Q: The target is an addiction module antidote protein of the HigA family, from Flavobacterium.

Target sequence: MDNNDNFIYNQKVKVIHPGIILRMELIDGRNLSIEEIAKSLNISPTTVGNLFEGLLPISSEIAINISSTYGGTPEHFIRLQNTYDLNIGKS

Starting minibinder: SEEEKKKIVKKYEDEFEKKLEELVKENGIPEKDEGVARLIISKIFKELRDSDYSIKQVKKFYELNDDYLLEALFLIVLRFSQ

Backbone model:
């Protein structure tokens, strides 16, 4: 099973996690590696992988590190995460 | 049917690309960033077309994701390099 590229294999219809979109921008769009991203965000490669699979939320700390390293603002990333959480009813 | 599903997915992809095009024009987004956004759109709708989703699930996917995905692409892809 292709775990990282097949985010629609779930039978339950869901909103796409913002980490998956971030994965596509940073890896597919900017051609960065998981290792480079983990170093830049000061988190483990495992944590990056989990975020990019939609298994972890974009925390405030991750949002700050993404914005200072790659662009955007922390508020933008937190808004996307909140919209995701509200749409799927996670709480 | 699969043929009907492909037509509906294509319809939604076209509608979504029109929304992206309007957003790009409204905000003066560089052609490079628009290209990455279109690549991501193509990947998402290909996955939708190739999925086990029924037509009902495809319609639900689009209802849940259209506004959200447009905002996510704008903030992550189109404005990210600014």
């Amino acid at each position: 099973m292709d775990n990282n590229d097949n985010f629609i294999y779930n039978q339950k219809v869901k909103v796409i996690h913002p980490g998956i979109i971030l994965r596509m921008e940073l890896i597919d769009g900017r051609n960065l590696s998981i290792e480079e991203i983990a170093k830049s965000l000061n988190i483990s490669p495992t944590t990056v992988g989990n975020l990019f699979e939609g298994l972890l939320p974009i925390s405030s700390e991750i949002a700050i590190n993404i914005s200072s390293t790659y662009g955007g603002t922390p508020e933008h990333f937190i808004r996307l995460q909140n919209t995701y959480d509200l749409n799927i009813g996670k709480s | 049917s699969e043929e009907e599903k492909k037509k509906i997915v294509k319809k939604y992809e076209d509608e979504f690309e029109k929304k992206l095009e309007e957003l790009v024009k409204e905000n003066g987004i560089p052609e490079k960033d628009e290209g990455v956004a279109r690549l991501i759109i193509s990947k998402i709708f290909k996955e939708l077309r190739d999925s086990d989703y029924s037509i009902k699930q495809v319609k639900k996917f689009y209802e849940l994701n259209d506004d959200y995905l447009l905002e996510a692409l704008f903030l992550i892809v189109l404005r990210f390099s600014q």

Every structure and binding effect discussed here is computed, not measured.

Imagine a design that differs from this starting template only by Y68Q. How would its affinity compare?

A: Predicted affinity is far lower. Y68, on the binder's third helix, lies against the target's V15, I16, L80 and T83 and hydrogen-bonds to the I16 backbone. Glutamine yields no reliable binding arrangement, suggesting that this largely nonpolar patch needs the ring.

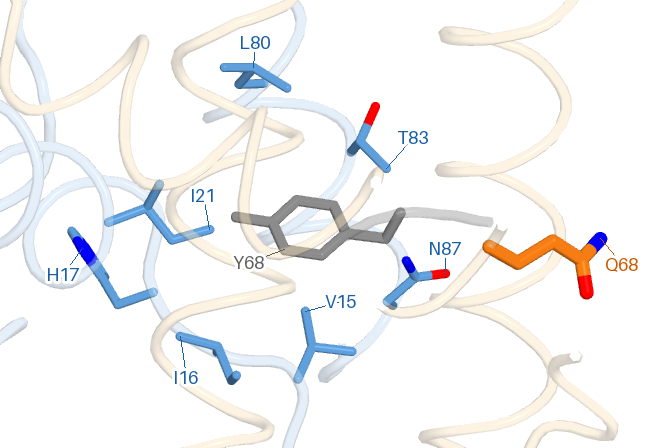
Y68Q overlaid on the template's pose near target V15, I16, L80 and T83, with the old side chain gray, the new orange and target residues blue. These views use one predicted model apiece and draw its polar contacts as dashes; only those that persist from model to model count as bonds in the text.

Q: Does F61S make the binder stick better?

A: No, predicted binding is much worse. F61, also on the third helix, covers the target's I8, V13 and I16. Small, polar serine probably cannot fill that hydrophobic space, and the binder's placement becomes uncertain.

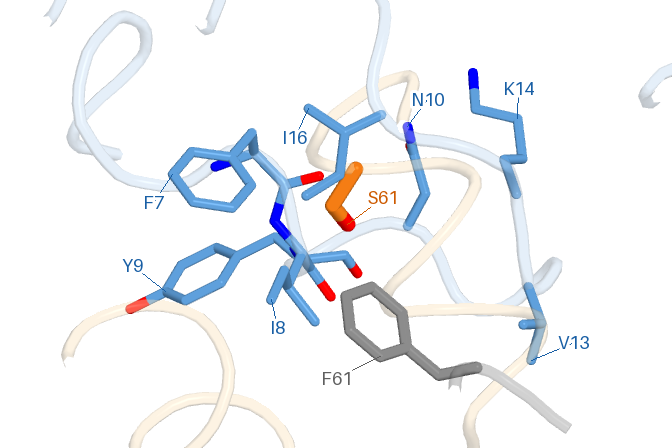
F61S overlaid on the template's pose near target I8, V13 and I16.

Q: Would I40W strengthen the grip?

A: No, the modelled grip weakens greatly. Either residue reaches target M24 from the second helix, but with tryptophan, binder L64 loses target V13 and binder F80 loses target L22. The extra bulk may disturb the wider fit.

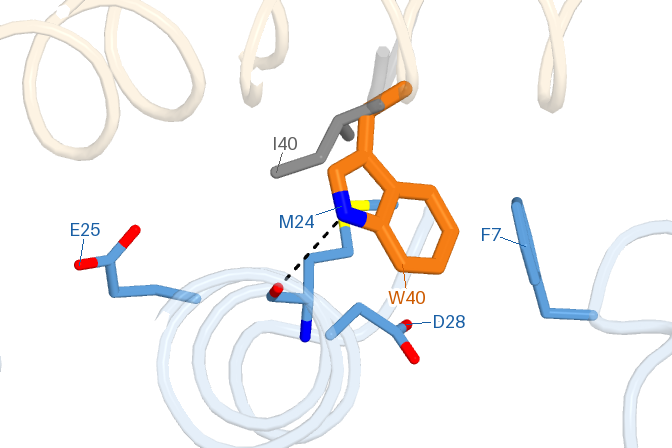
I40W near target M24, E25 and D28.

Q: How would affinity compare with N65T?

A: It is predicted to be far lower. The binder's N65 touches target V15 and hydrogen-bonds to the backbone of K14 and I16. Threonine, shorter and without an amide, probably cannot reproduce those bonds, and no dependable complex emerges.

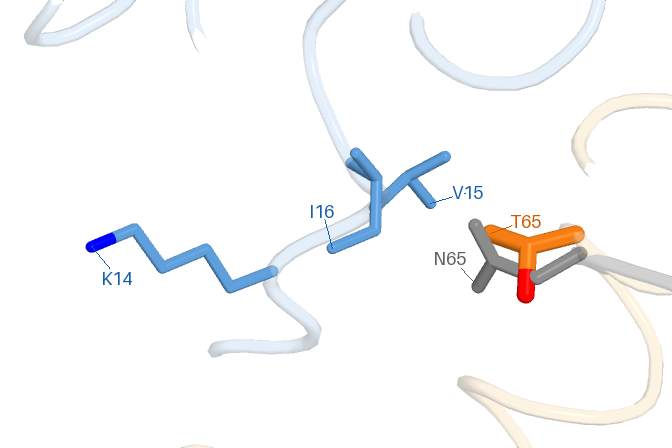
N65T beside target K14, V15 and I16.

Q: Do I44R, E47H and Y53G together improve binding?

A: No, computed binding is much worse, with no settled position for the binder. In the template, I44 meets target F7, I16 and M24, and E47 meets F7 and I8. The loop residue Y53 rests on target I8, Q11 and V13 and bonds to nearby backbone. Introducing charge or losing the ring could each be costly.

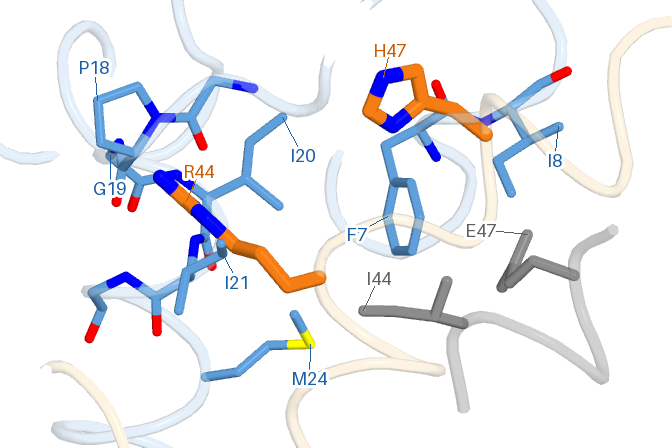
I44R and E47H overlaid on the template's pose near target F7, I8 and M24.

Q: Would V36D, K43M and V77Y tighten the grip?

A: No, it is predicted to weaken greatly. Binder position 36 still touches target G29, but aspartate brings negative charge near E25. M43 keeps contact with target M24 but loses the salt bridge to D28, and Y77 gives up valine's contact with E25. Poorer electrostatics plausibly contribute, though no substitution is isolated.

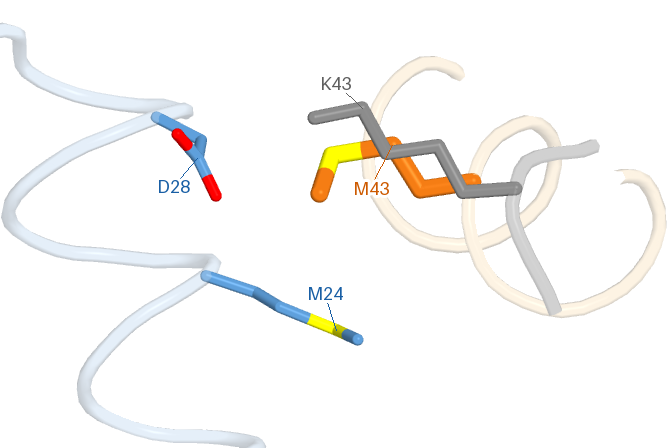
K43M beside target M24 and D28.

Q: Imagine the template with E47K, Q57L and N65R. How does affinity compare?

A: Predicted affinity is far lower, and the docking is unreliable. The charge reverses beside target F7 and I8, while the amides that bond to the target backbone, Q57 at Q11 and N65 at K14 and I16, disappear. Their separate costs are unknown.

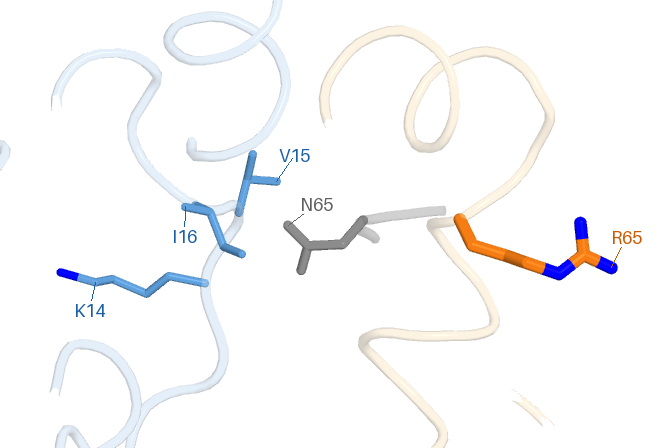
N65R overlaid on the template's pose near target K14, V15 and I16.

Q: Does F61K help the binder stick?

A: No, predicted binding is much worse, without a well-defined complex. Lysine is long but flexible and charged, an unlikely match for the target's I8, V13 and I16. Together with serine, it suggests a need for nonpolar bulk here.

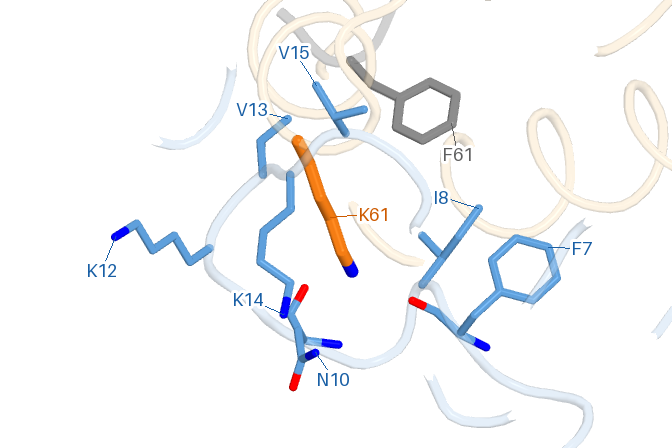
F61K overlaid on the template's pose near target I8, V13 and K14.

Q: Would L75F strengthen the grip?

A: No, predicted binding stays roughly where it was. Leucine, late in the third helix, touches target H76 and L80, while phenylalanine keeps only H76. The site seems to tolerate a ring without rewarding it, and the template keeps leucine.

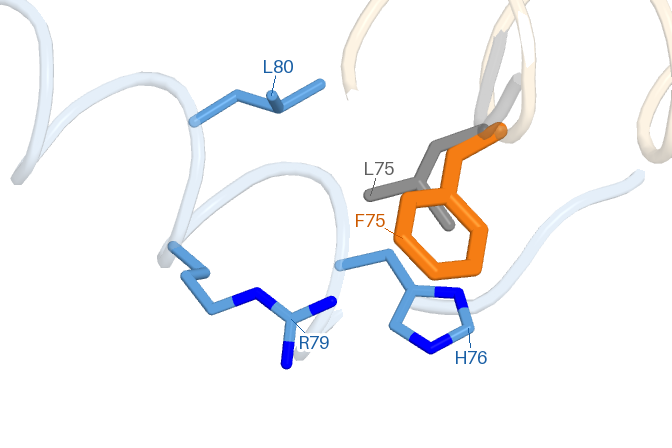
L75F near target H76, R79 and L80.

Q: What happens to affinity with L48A, S51A and Y68W?

A: It is computed to be far lower, with no trustworthy placement. Binder L48 and S51 only graze target I8, whereas Y68 is well embedded among V15, I16, L80 and T83. An oversized tryptophan is a plausible cause, but the alanines could contribute.

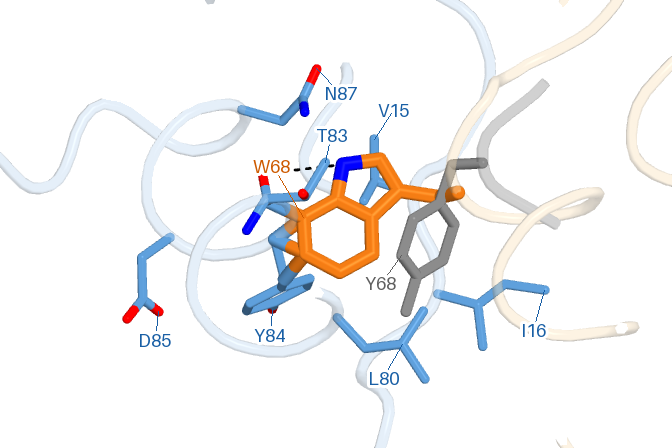
Y68W near target V15, I16, L80 and T83.

Q: Do I55P, K60E and Y68F make it stick better?

A: Yes, predicted binding improves, and this design becomes the template. Binder position 55 has no lasting target contact either way, and position 60 still touches target V13. F68 gives up target V15 and the hydrogen bond to I16, but keeps touching I16, L80 and T83 and adds H17, P18, I21 and Y84.

The binder shifts, bringing its V36 and I40 against target E25 and bonding its Y53 to the K14 backbone. Without a hydroxyl, the ring may settle better among nonpolar residues, though the credit belongs to the substitutions jointly.

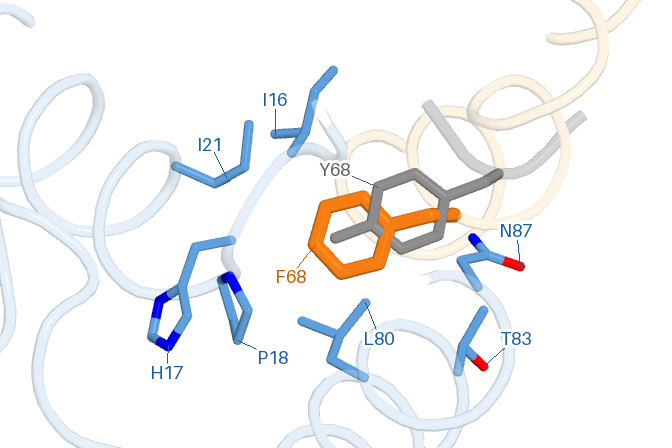
Y68F among target I16, H17, P18, I21, L80 and T83.

Q: Would V36Y, K43N and L64Y strengthen this new template's grip?

A: No, the predicted grip is much weaker and the binding geometry uncertain. Binder V36 lies against target E25 and G29, K43 pairs with D28, and L64 now meets V15, N87 and K90. The tyrosines may crowd these sites, while asparagine cannot form the salt bridge.

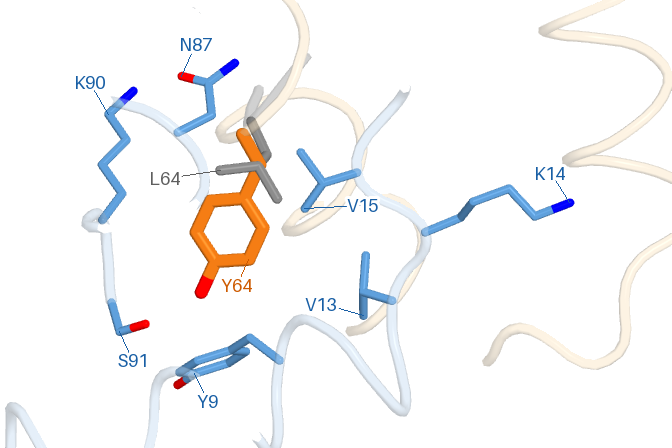
L64Y near target V15, N87 and K90.

Q: Imagine E71L, A72L and R79E together. How would affinity compare?

A: It is predicted to be far lower, and no convincing complex forms. Binder E71 hydrogen-bonds to target T83, little A72 sits against I21 and L80, and binder R79 forms a salt bridge with E25. The substitutions remove a bonding group, add bulk and reverse a paired charge, any of which could matter.

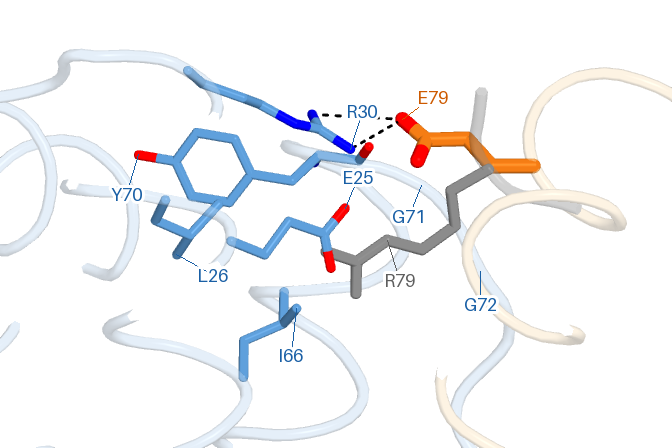
R79E near target E25, R30 and G71.

Q: Do F61I, F68Y and L69I improve binding?

A: No, modelled binding is much worse, and the binder shifts. I61 leaves target V13, K14 and I16 and merely brushes Y9. Y68 regains its bond to the I16 backbone but loses H17, P18, I21 and L80, while position 69 keeps I16. Lost packing at both aromatic sites probably contributes.

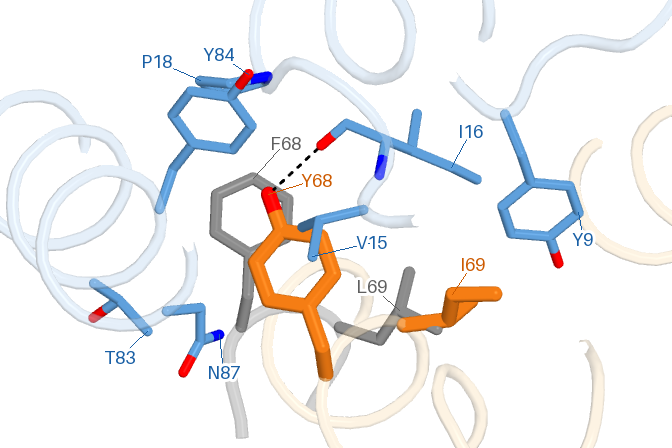
F68Y and L69I near target V15, I16, P18 and Y84.

Q: Would I40W strengthen the grip on the current template?

A: No, the predicted grip weakens. Tryptophan keeps target M24 but trades E25 for D28, and binder V36 loses E25 and G29. Again, the large ring seems to displace other contacts.

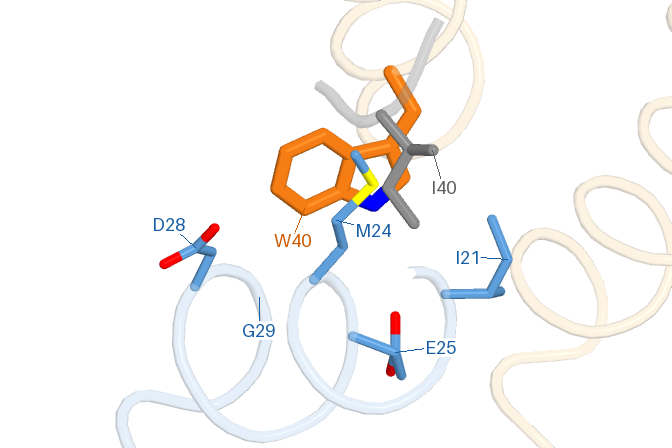
I40W near target M24, E25, D28 and G29.

Q: How does affinity compare with F68R alone?

A: Predicted affinity is lower. The binder shifts, and arginine touches target V15, T83 and N87, hydrogen-bonding to N87. That bond apparently cannot repay the lost ring contacts, including I16, P18, I21 and L80.

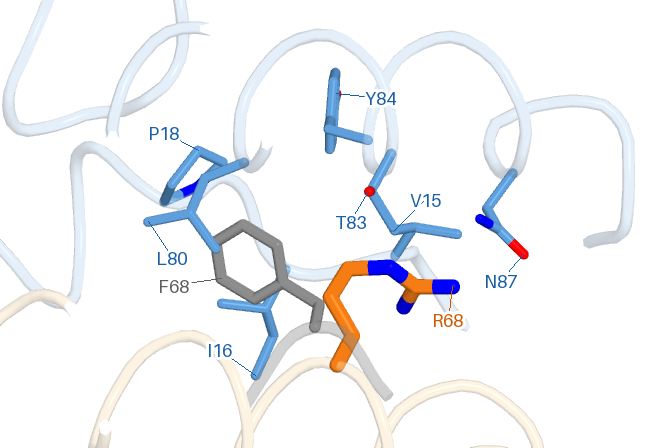
F68R near target V15, T83 and N87.

Q: Do K32E, Y53F and F68Y make it stick better?

A: No, computed binding is much worse. Binder position 32 stays clear of the target. F53 touches target K12 and V13 but lacks tyrosine's bond to the K14 backbone. As the binder shifts, Y68 bonds to target I16 and loses H17, P18, I21 and Y84. This fits a preference for phenylalanine at 68 without isolating it.

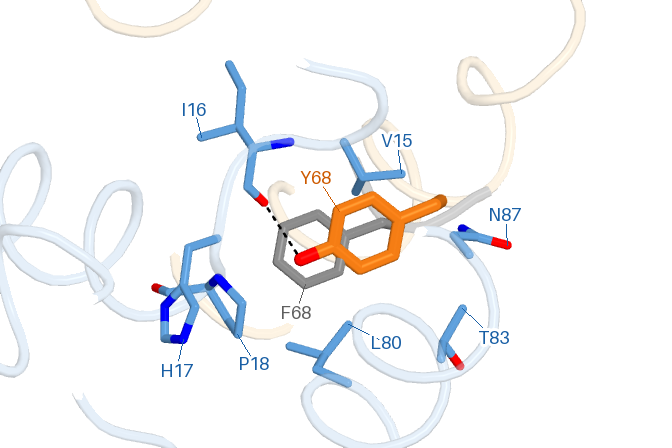
F68Y near target V15, I16, L80 and T83.

Q: Would N65F strengthen the grip?

A: No, it is predicted to weaken greatly, leaving the placement unresolved. Phenylalanine's side chain cannot hydrogen-bond to the backbone of target K14 and I16. As with threonine, losing asparagine's well-placed amide is the likely cost.

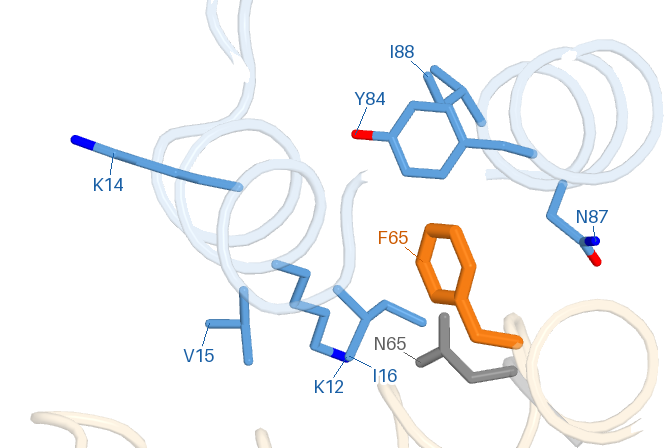
N65F beside target K14, V15 and I16.

Q: Imagine the template with only I40V. How would its affinity compare?

A: Predicted affinity is higher, and valine is carried forward. It touches target M24 and E25 just as isoleucine does. Binder K43 gains packing against target M24 and D28, and binder D67 gains a salt bridge to K90, although F80 loses target E25. A smaller side chain may let the helix sit closer, consistent with the tryptophan results.

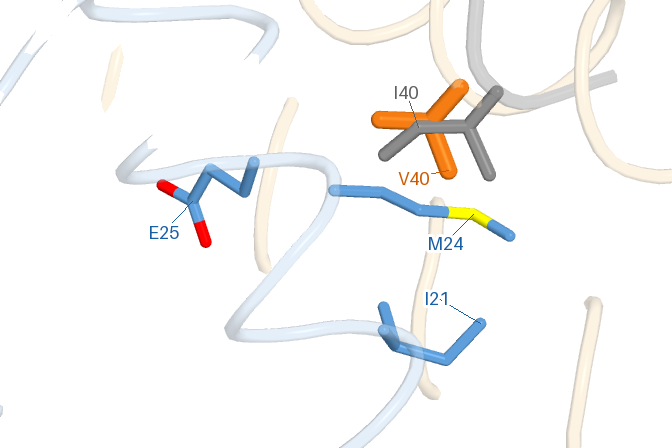
I40V beside target I21, M24 and E25.

Q: Which design is best overall?

A: The one carrying I40V, I55P, K60E and Y68F. Its interface is confidently modelled, and its predicted binding is far better than the starting binder's.

Final sequence: SEEEKKKIVKKYEDEFEKKLEELVKENGIPEKDEGVARLVISKIFKELRDSDYSPKQVKEFYELNDDFLLEALFLIVLRFSQ

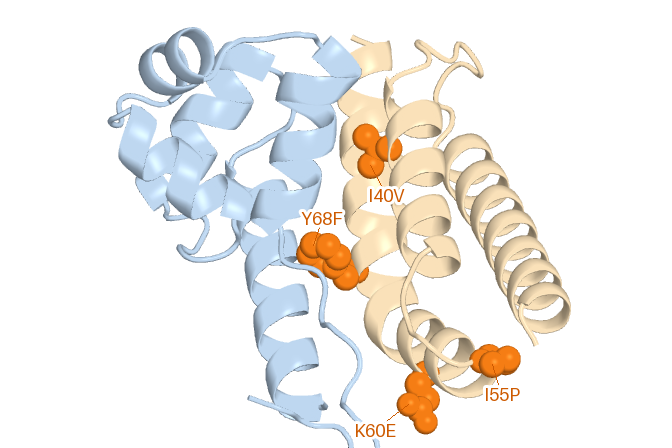
The whole final complex, with the target pale blue, the binder pale orange and side chains that differ from the start as orange spheres.

Q: What does this target want from a binder?

A: The predictions favor phenylalanine at binder position 61, against target V13 and I16, and at 68, against I16, P18, I21, L80 and Y84. They favor asparagine at 65 for bonding to the backbone of target K14 and I16, and a compact nonpolar residue such as valine at 40, beside M24 and E25. Position 75 accepts leucine or phenylalanine.

Less certain, because they change only in groups, are binder Y53 and Q57 for backbone hydrogen bonds, E71 for its bond to target T83, nonpolar I44 and small A72 against target I21, and positive K43 and R79 opposite target D28 and E25.

The predictions disfavor polar or charged replacements for the rings at 61 and 68, tryptophan at 40, loss of the amide at 65 and, more tentatively, negative charge near target E25.